Biochemist: The target is a bacterial winged helix family transcriptional regulator.

Target sequence: MYLALKGNEKEEEEIIRIGDIEIIPSRYEVWAKGRQVVLTLKEYELLKFLATHPGRVFTREFLLSEIWGYDYYGGTRTVDVHVGRVRSKLDVENPVIRTVRGVGYMLEEV

Starting minibinder: SKKKTKKYIKDLAKDYVYFNDDLTTEDLGDTTTKIKILKTIYNEYKDDLDDDEKEAFKELIYQ

Folding the sequences together gives this model.
């Protein structure tokens, strides 16, 4: 049966490769230079969102709504804290999560 | 590590400056002004910080 053979022959895994990191969405995994980086769910979702839109700037308010949802009672400070934790846990020089003055955050390759 | 946490706090302070029109990165170069900024950030952000981050803030403020 064509569908059965197609379903059994390979497991398709999307891998997002940017700079020195790899993101494997099917497993909620992040790897940096061969080392697995353990992120919380929100840290992972923030990184993945930025990594799928490299070079685009997002405001803190937009990121809060996109990752935490419209009904989240916290303020944009949680975005700043999560960006900092992601930067620290990735511990790579490429890519950079860049703060764009007066606007927000952007992930870029360097 | 303690070095990585302090770097994270310094980056958080630079981000805060970037989002506050009244501040510049030169304000972080002056010790008295930097400590004042760090105290402000700590008070605003403390409910979002973990214990290691709070400790790193305090070490930078009161060392």
């Amino acid at each position: 049966m064509y569908l059965a053979l197609k379903g059994n022959e390979k497991e398709e895994e999307e891998i997002i490769r940017i700079g020195d990191i790899e993101i494997i969405p099917s497993r909620y995994e992040v790897w940096a230079k061969g080392r697995q980086v353990v992120l919380t769910l929100k840290e992972y979702e923030l990184l993945k969102f930025l990594a799928t839109h490299p070079g685009r700037v997002f405001t803190r308010e937009f990121l809060l709504s996109e990752i935490w949802g419209y009904d989240y009672y916290g303020g944009t400070r949680t975005v700043d804290v999560h960006v900092g934790r992601v930067r620290s846990k990735l511990d790579v020089e490429n890519p950079v999560i860049r703060t764009v003055r007066g606007v927000g955050y952007m992930l870029e390759e360097v | 590590s303690k070095k990585k946490t302090k770097k994270y706090i310094k980056d958080l302070a630079k981000d805060y400056v970037y989002f506050n029109d009244d501040l510049t990165t030169e304000d972080l170069g002056d010790t008295t002004t930097k400590i004042k900024i760090l105290k402000t950030i700590y008070n605003e952000y403390k409910d979002d910080l973990d214990d290691d981050e709070k400790e790193a803030f305090k070490e930078l403020i009161y060392q």

Structural biologist: The structures and binding changes here all come from computation, not measurement.

Biochemist: Good or bad for binding: Phe19→Leu with Glu53→Arg?

Structural biologist: Very bad, the model predicts, and no reliable complex emerges. Binder Phe19, in helix 1, nestles among target Arg60, Thr99, Gly102, Gly104 and Tyr105, while Glu53, in helix 4, pairs with target Arg85. Leucine may underfill that site, and arginine may repel Arg85.

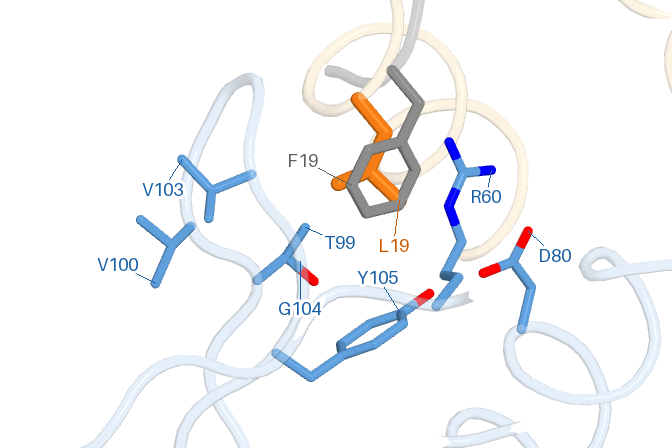
Phe19→Leu near target Arg60, Thr99 and Tyr105, with the old side chain gray, the new one orange and target residues blue. Throughout, dashed lines are the polar contacts of just the one model drawn; the discussion ignores those that don't recur across predictions.

Biochemist: Is Lys4→Glu, Tyr18→Asp and Asp50→Glu an upgrade?

Structural biologist: No, a predicted downgrade. In helix 1, position 4 loses its salt bridge to target Asp91, although Asp18 gains one to target Arg101. Loop position 50 grazes target Arg85 either way. The cost can't be assigned to one replacement.

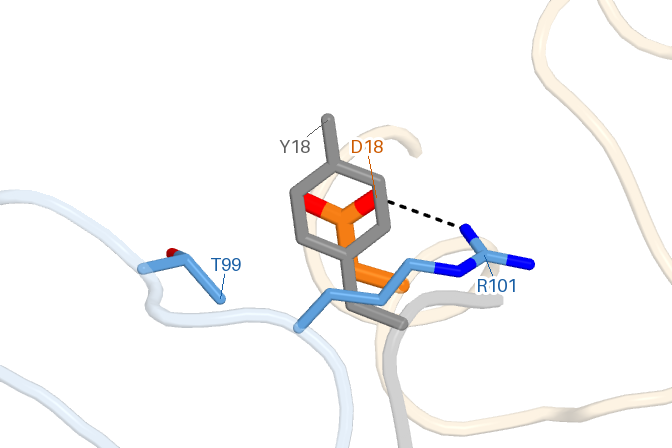
Tyr18→Asp beside target Thr99 and Arg101.

Biochemist: Is the mutant with Lys4→Glu, Tyr8→Phe and Asp11→Tyr a poorer binder than the best design so far?

Structural biologist: No, it is predicted to bind better, and all three carry forward. Along helix 1, Phe8 gives up a hydrogen bond to target Val81's backbone but lies against Val81, Gly84 and Arg85. Tyr11 covers target Arg87, which aspartate only brushed, and Ser88. Glu4 rests on target Ser88 and Lys89, while binder Lys7 takes over the bridge to Asp91. Broader packing plausibly helps.

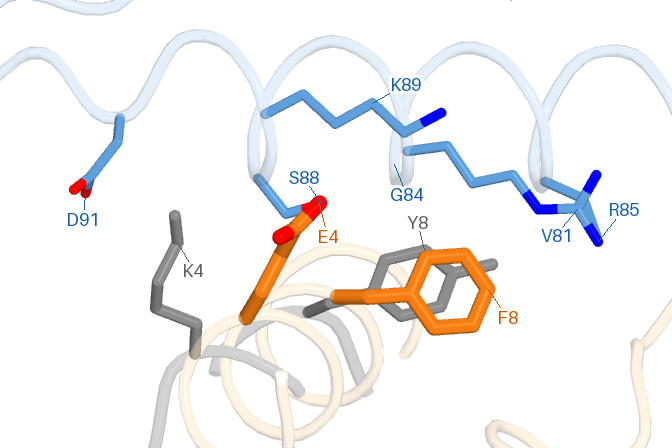
Tyr8→Phe and Lys4→Glu near target Val81, Gly84, Arg85, Ser88 and Lys89.

Biochemist: My colleague thinks Leu49→Phe with Glu53→Ala weakens binding. Is that true?

Structural biologist: The predictions agree, by a wide margin. Alanine cannot keep the salt bridge to target Arg85, the likely cost. In the loop, Phe49 only skims target Val81, offering little in return.

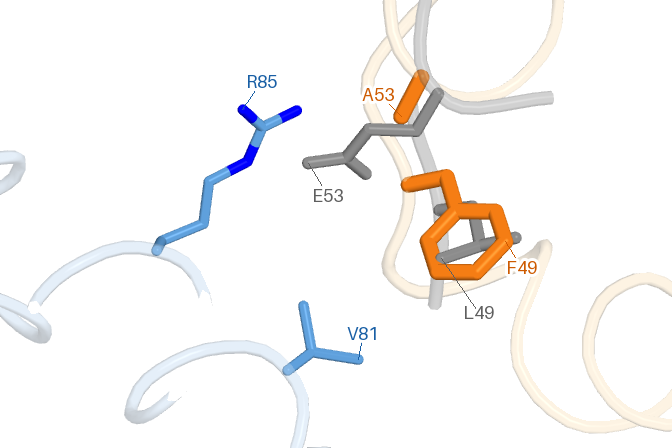
Leu49→Phe and Glu53→Ala near target Val81 and Arg85.

Biochemist: Good or bad: Phe19→Met with Leu23→Phe?

Structural biologist: Bad, as modelled. Met19 keeps target Arg60, Thr99 and Tyr105 but misses Gly102 and Gly104, and loop residue 23 loses its light touch on target Arg101. Binder Asp15 also lets go of target Tyr105. A flat ring at 19 seems to fit better than a flexible chain.

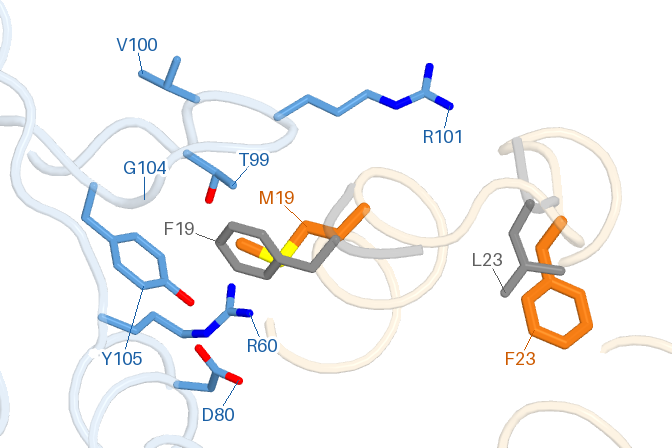
Phe19→Met and Leu23→Phe near target Arg60, Thr99, Arg101 and Tyr105.

Biochemist: Is Thr25→Trp with Asp48→Thr an upgrade?

Structural biologist: No, a large predicted downgrade. Position 25, in helix 2, makes no lasting target contact either way. In helix 3, Thr48 touches target Thr78 and Val81 but loses aspartate's contact with Arg77 and the backbone hydrogen bond with Arg85. Negative charge probably suits a spot between arginines.

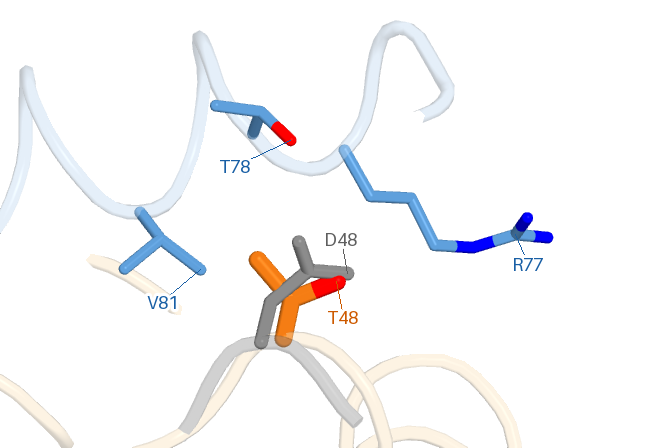
Asp48→Thr near target Arg77, Thr78 and Val81.

Biochemist: Does the mutant with Phe8→Val, Asp15→Asn and Glu44→Phe bind more poorly than the best design so far?

Structural biologist: Yes, far more poorly in the prediction, with no dependable pose. Asp15, in helix 1, bridges to target Arg87 and hydrogen-bonds to Thr99 and Tyr105; Glu44, in helix 3, bridges to target Arg77. Both charges vanish along with Phe8's ring, and any of these losses could matter.

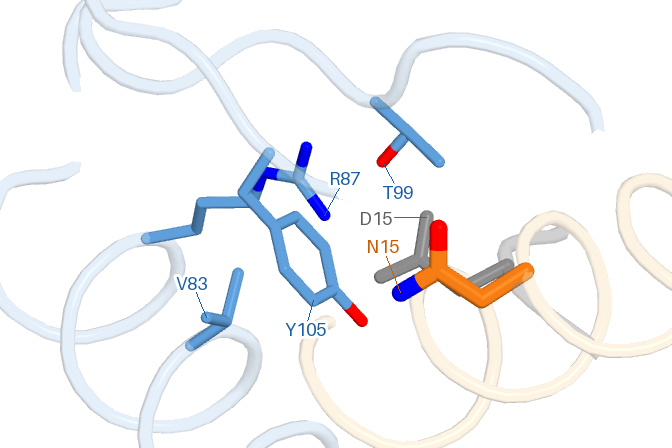
Asp15→Asn, overlaid on the earlier pose, near target Arg87, Thr99 and Tyr105.

Biochemist: My colleague expects weaker binding from Leu12→Tyr, Leu49→Met and Glu53→Asp. Your opinion?

Structural biologist: Much weaker, the model agrees. Asp53 still pairs with target Arg85, while Met49 loses its faint contacts. In helix 1, Leu12 sat against target Asp80; tyrosine also reaches Val81, and binder Tyr45 loses its hold on Asp80. The larger ring may crowd its neighbor out.

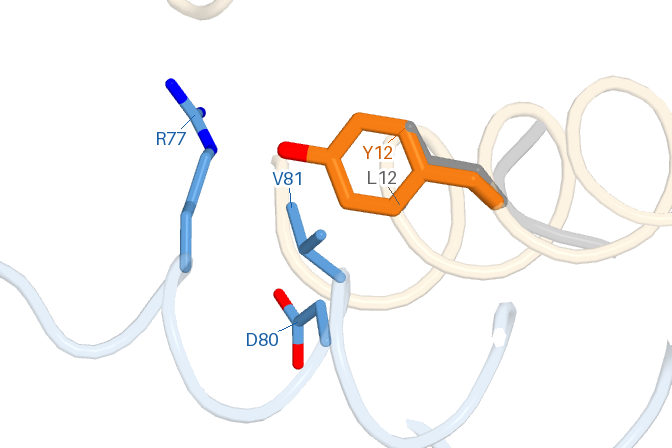
Leu12→Tyr near target Arg77, Asp80 and Val81.

Biochemist: Good or bad: Glu44→Asp, Asp50→Glu and Glu53→Asp?

Structural biologist: Predicted to be bad. The salt bridges to target Arg77 and Arg85 survive, but position 44 loses its backbone hydrogen bond with Arg77, and Glu50 stays marginal. Reach may matter as well as charge.

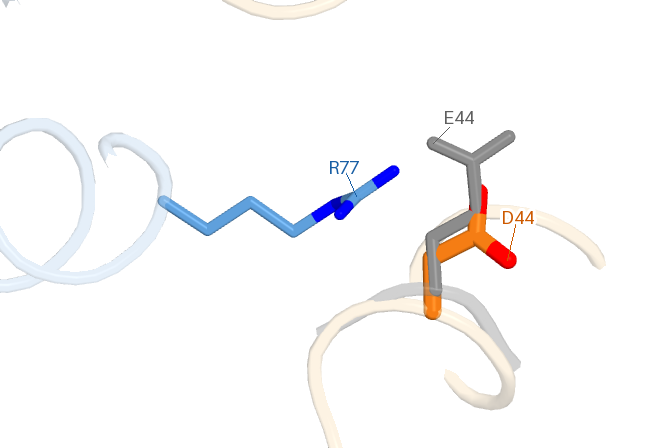
Glu44→Asp beside target Arg77.

Biochemist: Is Asp15→Trp, Tyr18→Leu and Glu44→Tyr an upgrade?

Structural biologist: No, a steep predicted downgrade, without a credible pose. Bulky rings replace the acids that paired with target Arg87 and Arg77, and the ring lying on target Thr99 and Arg101 goes too. Tryptophan probably fits Asp15's polar niche poorly.

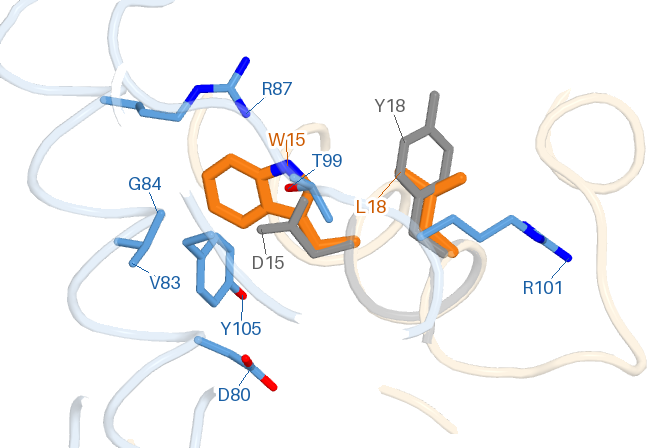
Asp15→Trp and Tyr18→Leu near target Arg87, Thr99, Arg101 and Tyr105.

Biochemist: Is the Leu12→Asp, Glu44→Tyr mutant a poorer binder?

Structural biologist: Yes, much poorer by prediction, and its placement is uncertain. Aspartate would put like charge against target Asp80, where leucine packed, and Tyr44 cannot form the salt bridge to target Arg77. Either could be responsible.

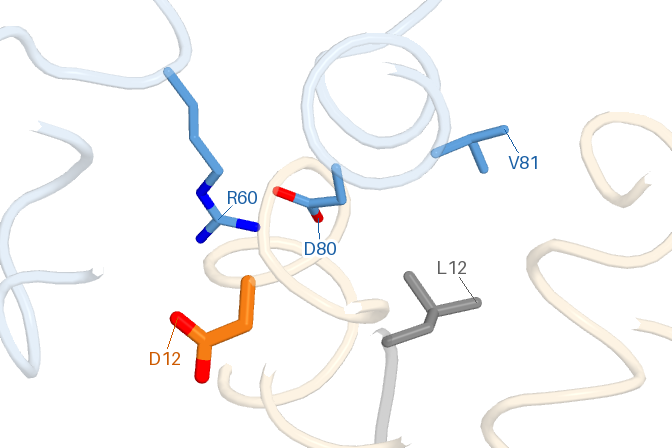
Leu12→Asp, overlaid on the earlier pose, near target Arg60, Asp80 and Val81.

Biochemist: Is my colleague right that Phe19→Leu, Tyr45→Arg and Glu53→Asn bind worse?

Structural biologist: Yes, far worse in the model, which finds no convincing arrangement. Tyr45, in helix 3, lies across target Arg77, Asp80 and Val81 and hydrogen-bonds to Asp80. Losing that ring, Phe19's ring and the charge facing target Arg85 probably strips too much away.

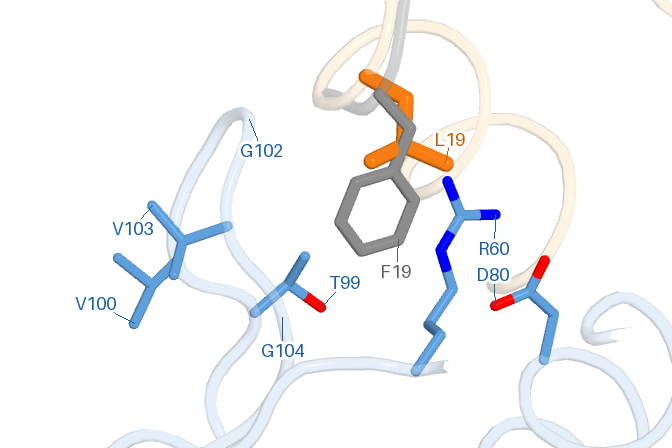
Phe19→Leu, overlaid on the earlier pose, near target Arg60, Thr99, Gly102 and Gly104.

Biochemist: Good or bad: Tyr18→Asn, Leu23→Val and Tyr45→Arg?

Structural biologist: Very bad, as computed. Arg45 forms a salt bridge with target Asp80 but brings positive charge close to target Arg77, which may outweigh it. Asn18 and Val23 both lose touch with target Arg101.

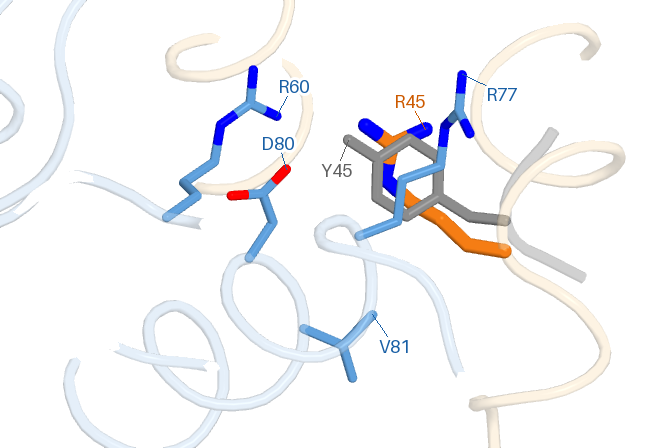
Tyr45→Arg near target Arg77, Asp80 and Val81.

Biochemist: Is Tyr11→Leu, Tyr18→Phe and Thr25→Ser an upgrade?

Structural biologist: No, a modelled downgrade. Phe18 preserves tyrosine's contacts, and Ser25 stays off the interface. Leu11 keeps target Arg87 but no longer reaches Ser88, so reduced coverage is a reasonable suspect.

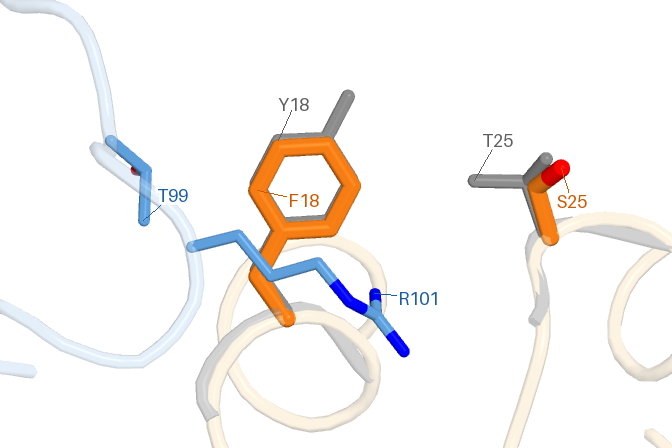
Tyr18→Phe and Thr25→Ser, with target Thr99 and Arg101.

Biochemist: Does Asp48→Gly with Glu53→Leu give a poorer binder?

Structural biologist: Yes, a far poorer one in the prediction, with no trustworthy pose. Both acids serving the target's Arg77 and Arg85 patch disappear, and glycine may also loosen helix 3.

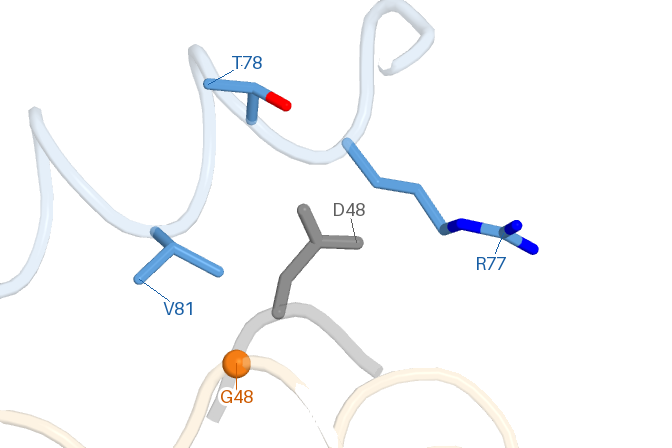
Asp48→Gly near target Arg77, Thr78 and Val81.

Biochemist: My colleague thinks Tyr18→Asp with Lys58→Leu binds more poorly than the best design so far. Is that so?

Structural biologist: No, it is predicted to bind more strongly, and both carry forward. Asp18 keeps the packing on target Thr99 and Arg101 and the backbone hydrogen bond to Gly102, and adds a salt bridge to Arg101. Leu58, in helix 4, has no stable target contact. The bridge is an appealing explanation, but Asp18 also appeared in a losing mutant, so Leu58 or the surrounding sequence may matter.

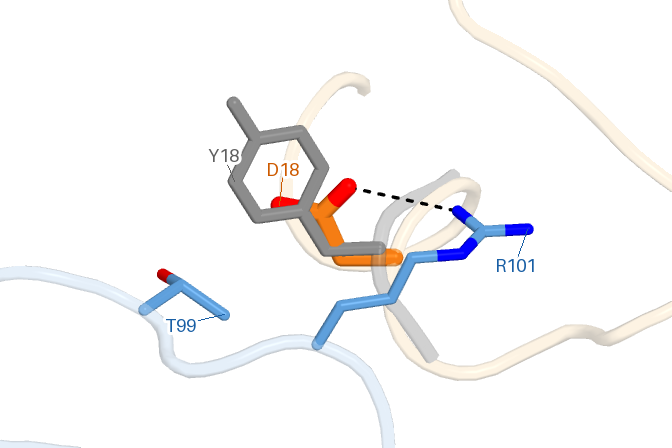
Tyr18→Asp beside target Thr99 and Arg101.

Biochemist: Good or bad: Lys34→Arg, Thr40→Ser and Asp50→Glu?

Structural biologist: Bad, the model says. Positions 34 and 40, in helix 3, stay clear of the target, and position 50 still just brushes target Arg85. The contacts don't explain the decline.

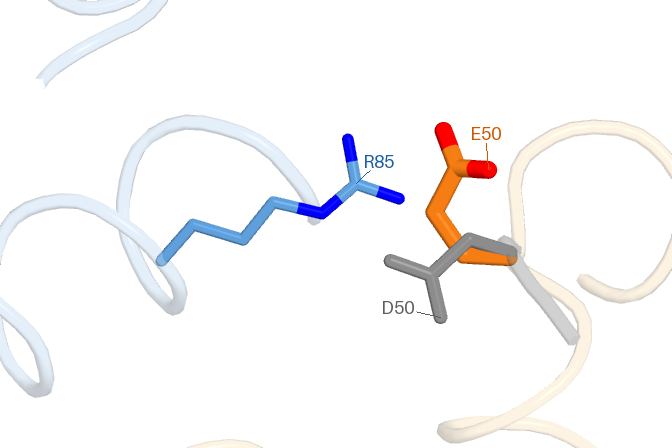
Asp50→Glu near target Arg85.

Biochemist: Is Gly29→Lys, Lys34→Arg and Asp50→Glu an upgrade?

Structural biologist: No, more of a predicted sidegrade, so it is not kept. Lys29, in helix 2, makes no firm target contact, and the other two behave as before. That casts suspicion on Thr40→Ser in the previous mutant, though Lys29 could be compensating here.

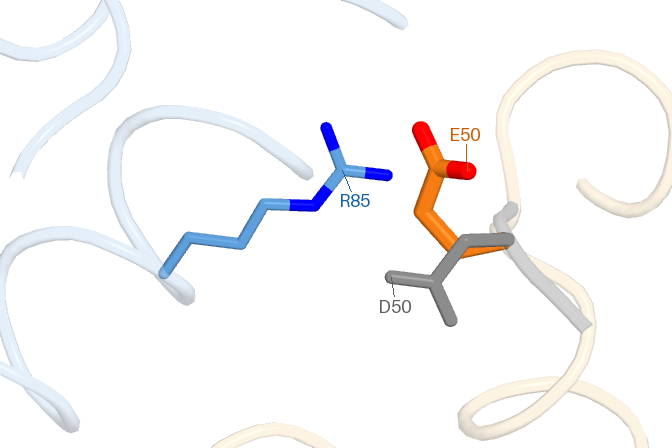
Asp50→Glu beside target Arg85.

Biochemist: Is the Glu26→Asp, Asp50→Glu mutant a poorer binder?

Structural biologist: No, an equivalent one by prediction, and the best design so far stands. Position 26, in helix 2, is off the interface, and the longer acid at 50 gets no better grip on target Arg85.

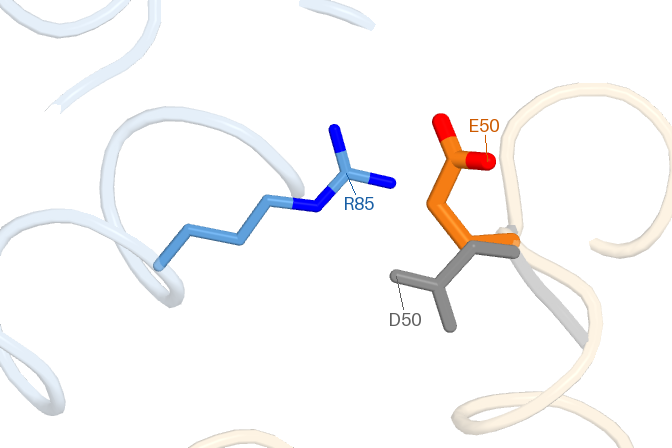
Asp50→Glu with target Arg85.

Biochemist: Which design is best overall?

Structural biologist: The one carrying Lys4→Glu, Tyr8→Phe, Asp11→Tyr, Tyr18→Asp and Lys58→Leu. It is predicted to bind far better than the start, with a confidently modelled interface.

Final sequence: SKKETKKFIKYLAKDYVDFNDDLTTEDLGDTTTKIKILKTIYNEYKDDLDDDEKEAFLELIYQ

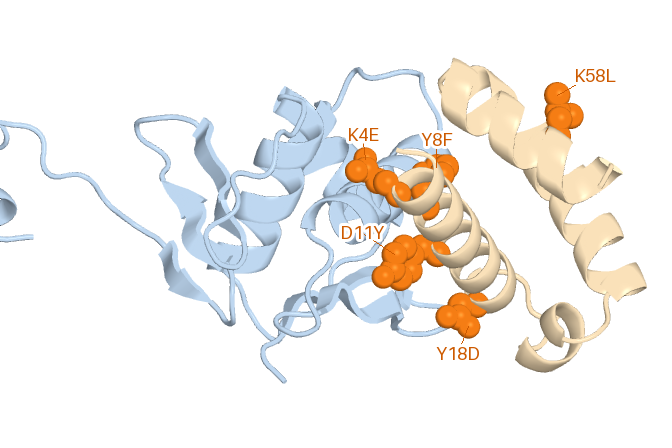
The final complex, with the target pale blue, the binder pale orange and side chains that differ from the start as orange spheres.

Biochemist: What does this target want from a binder?

Structural biologist: The predictions favor acids facing its arginines and rings lying along its surface, though replacements came in groups, so individual roles are inferred. Binder helix 1 carries much of the interface: Phe8 over target Val81 and Gly84, Tyr11 over Arg87 and Ser88, Leu12 against Asp80, and Phe19 between Arg60 and Tyr105. Its charges complement the target's, with Lys7 meeting Asp91, Asp15 meeting Arg87 and Asp18 meeting Arg101. Further along, the predictions favor binder Tyr45 at target Asp80, and Glu44, Asp48 and Glu53 around target Arg77 and Arg85.

They disfavor neutralizing the acids at binder positions 15, 44, 48 and 53, or shortening those at 44 and 53. They also argue against arginine at 45 or 53, nonaromatic side chains at 8, 11 or 19, and an acid or bulky ring at 12.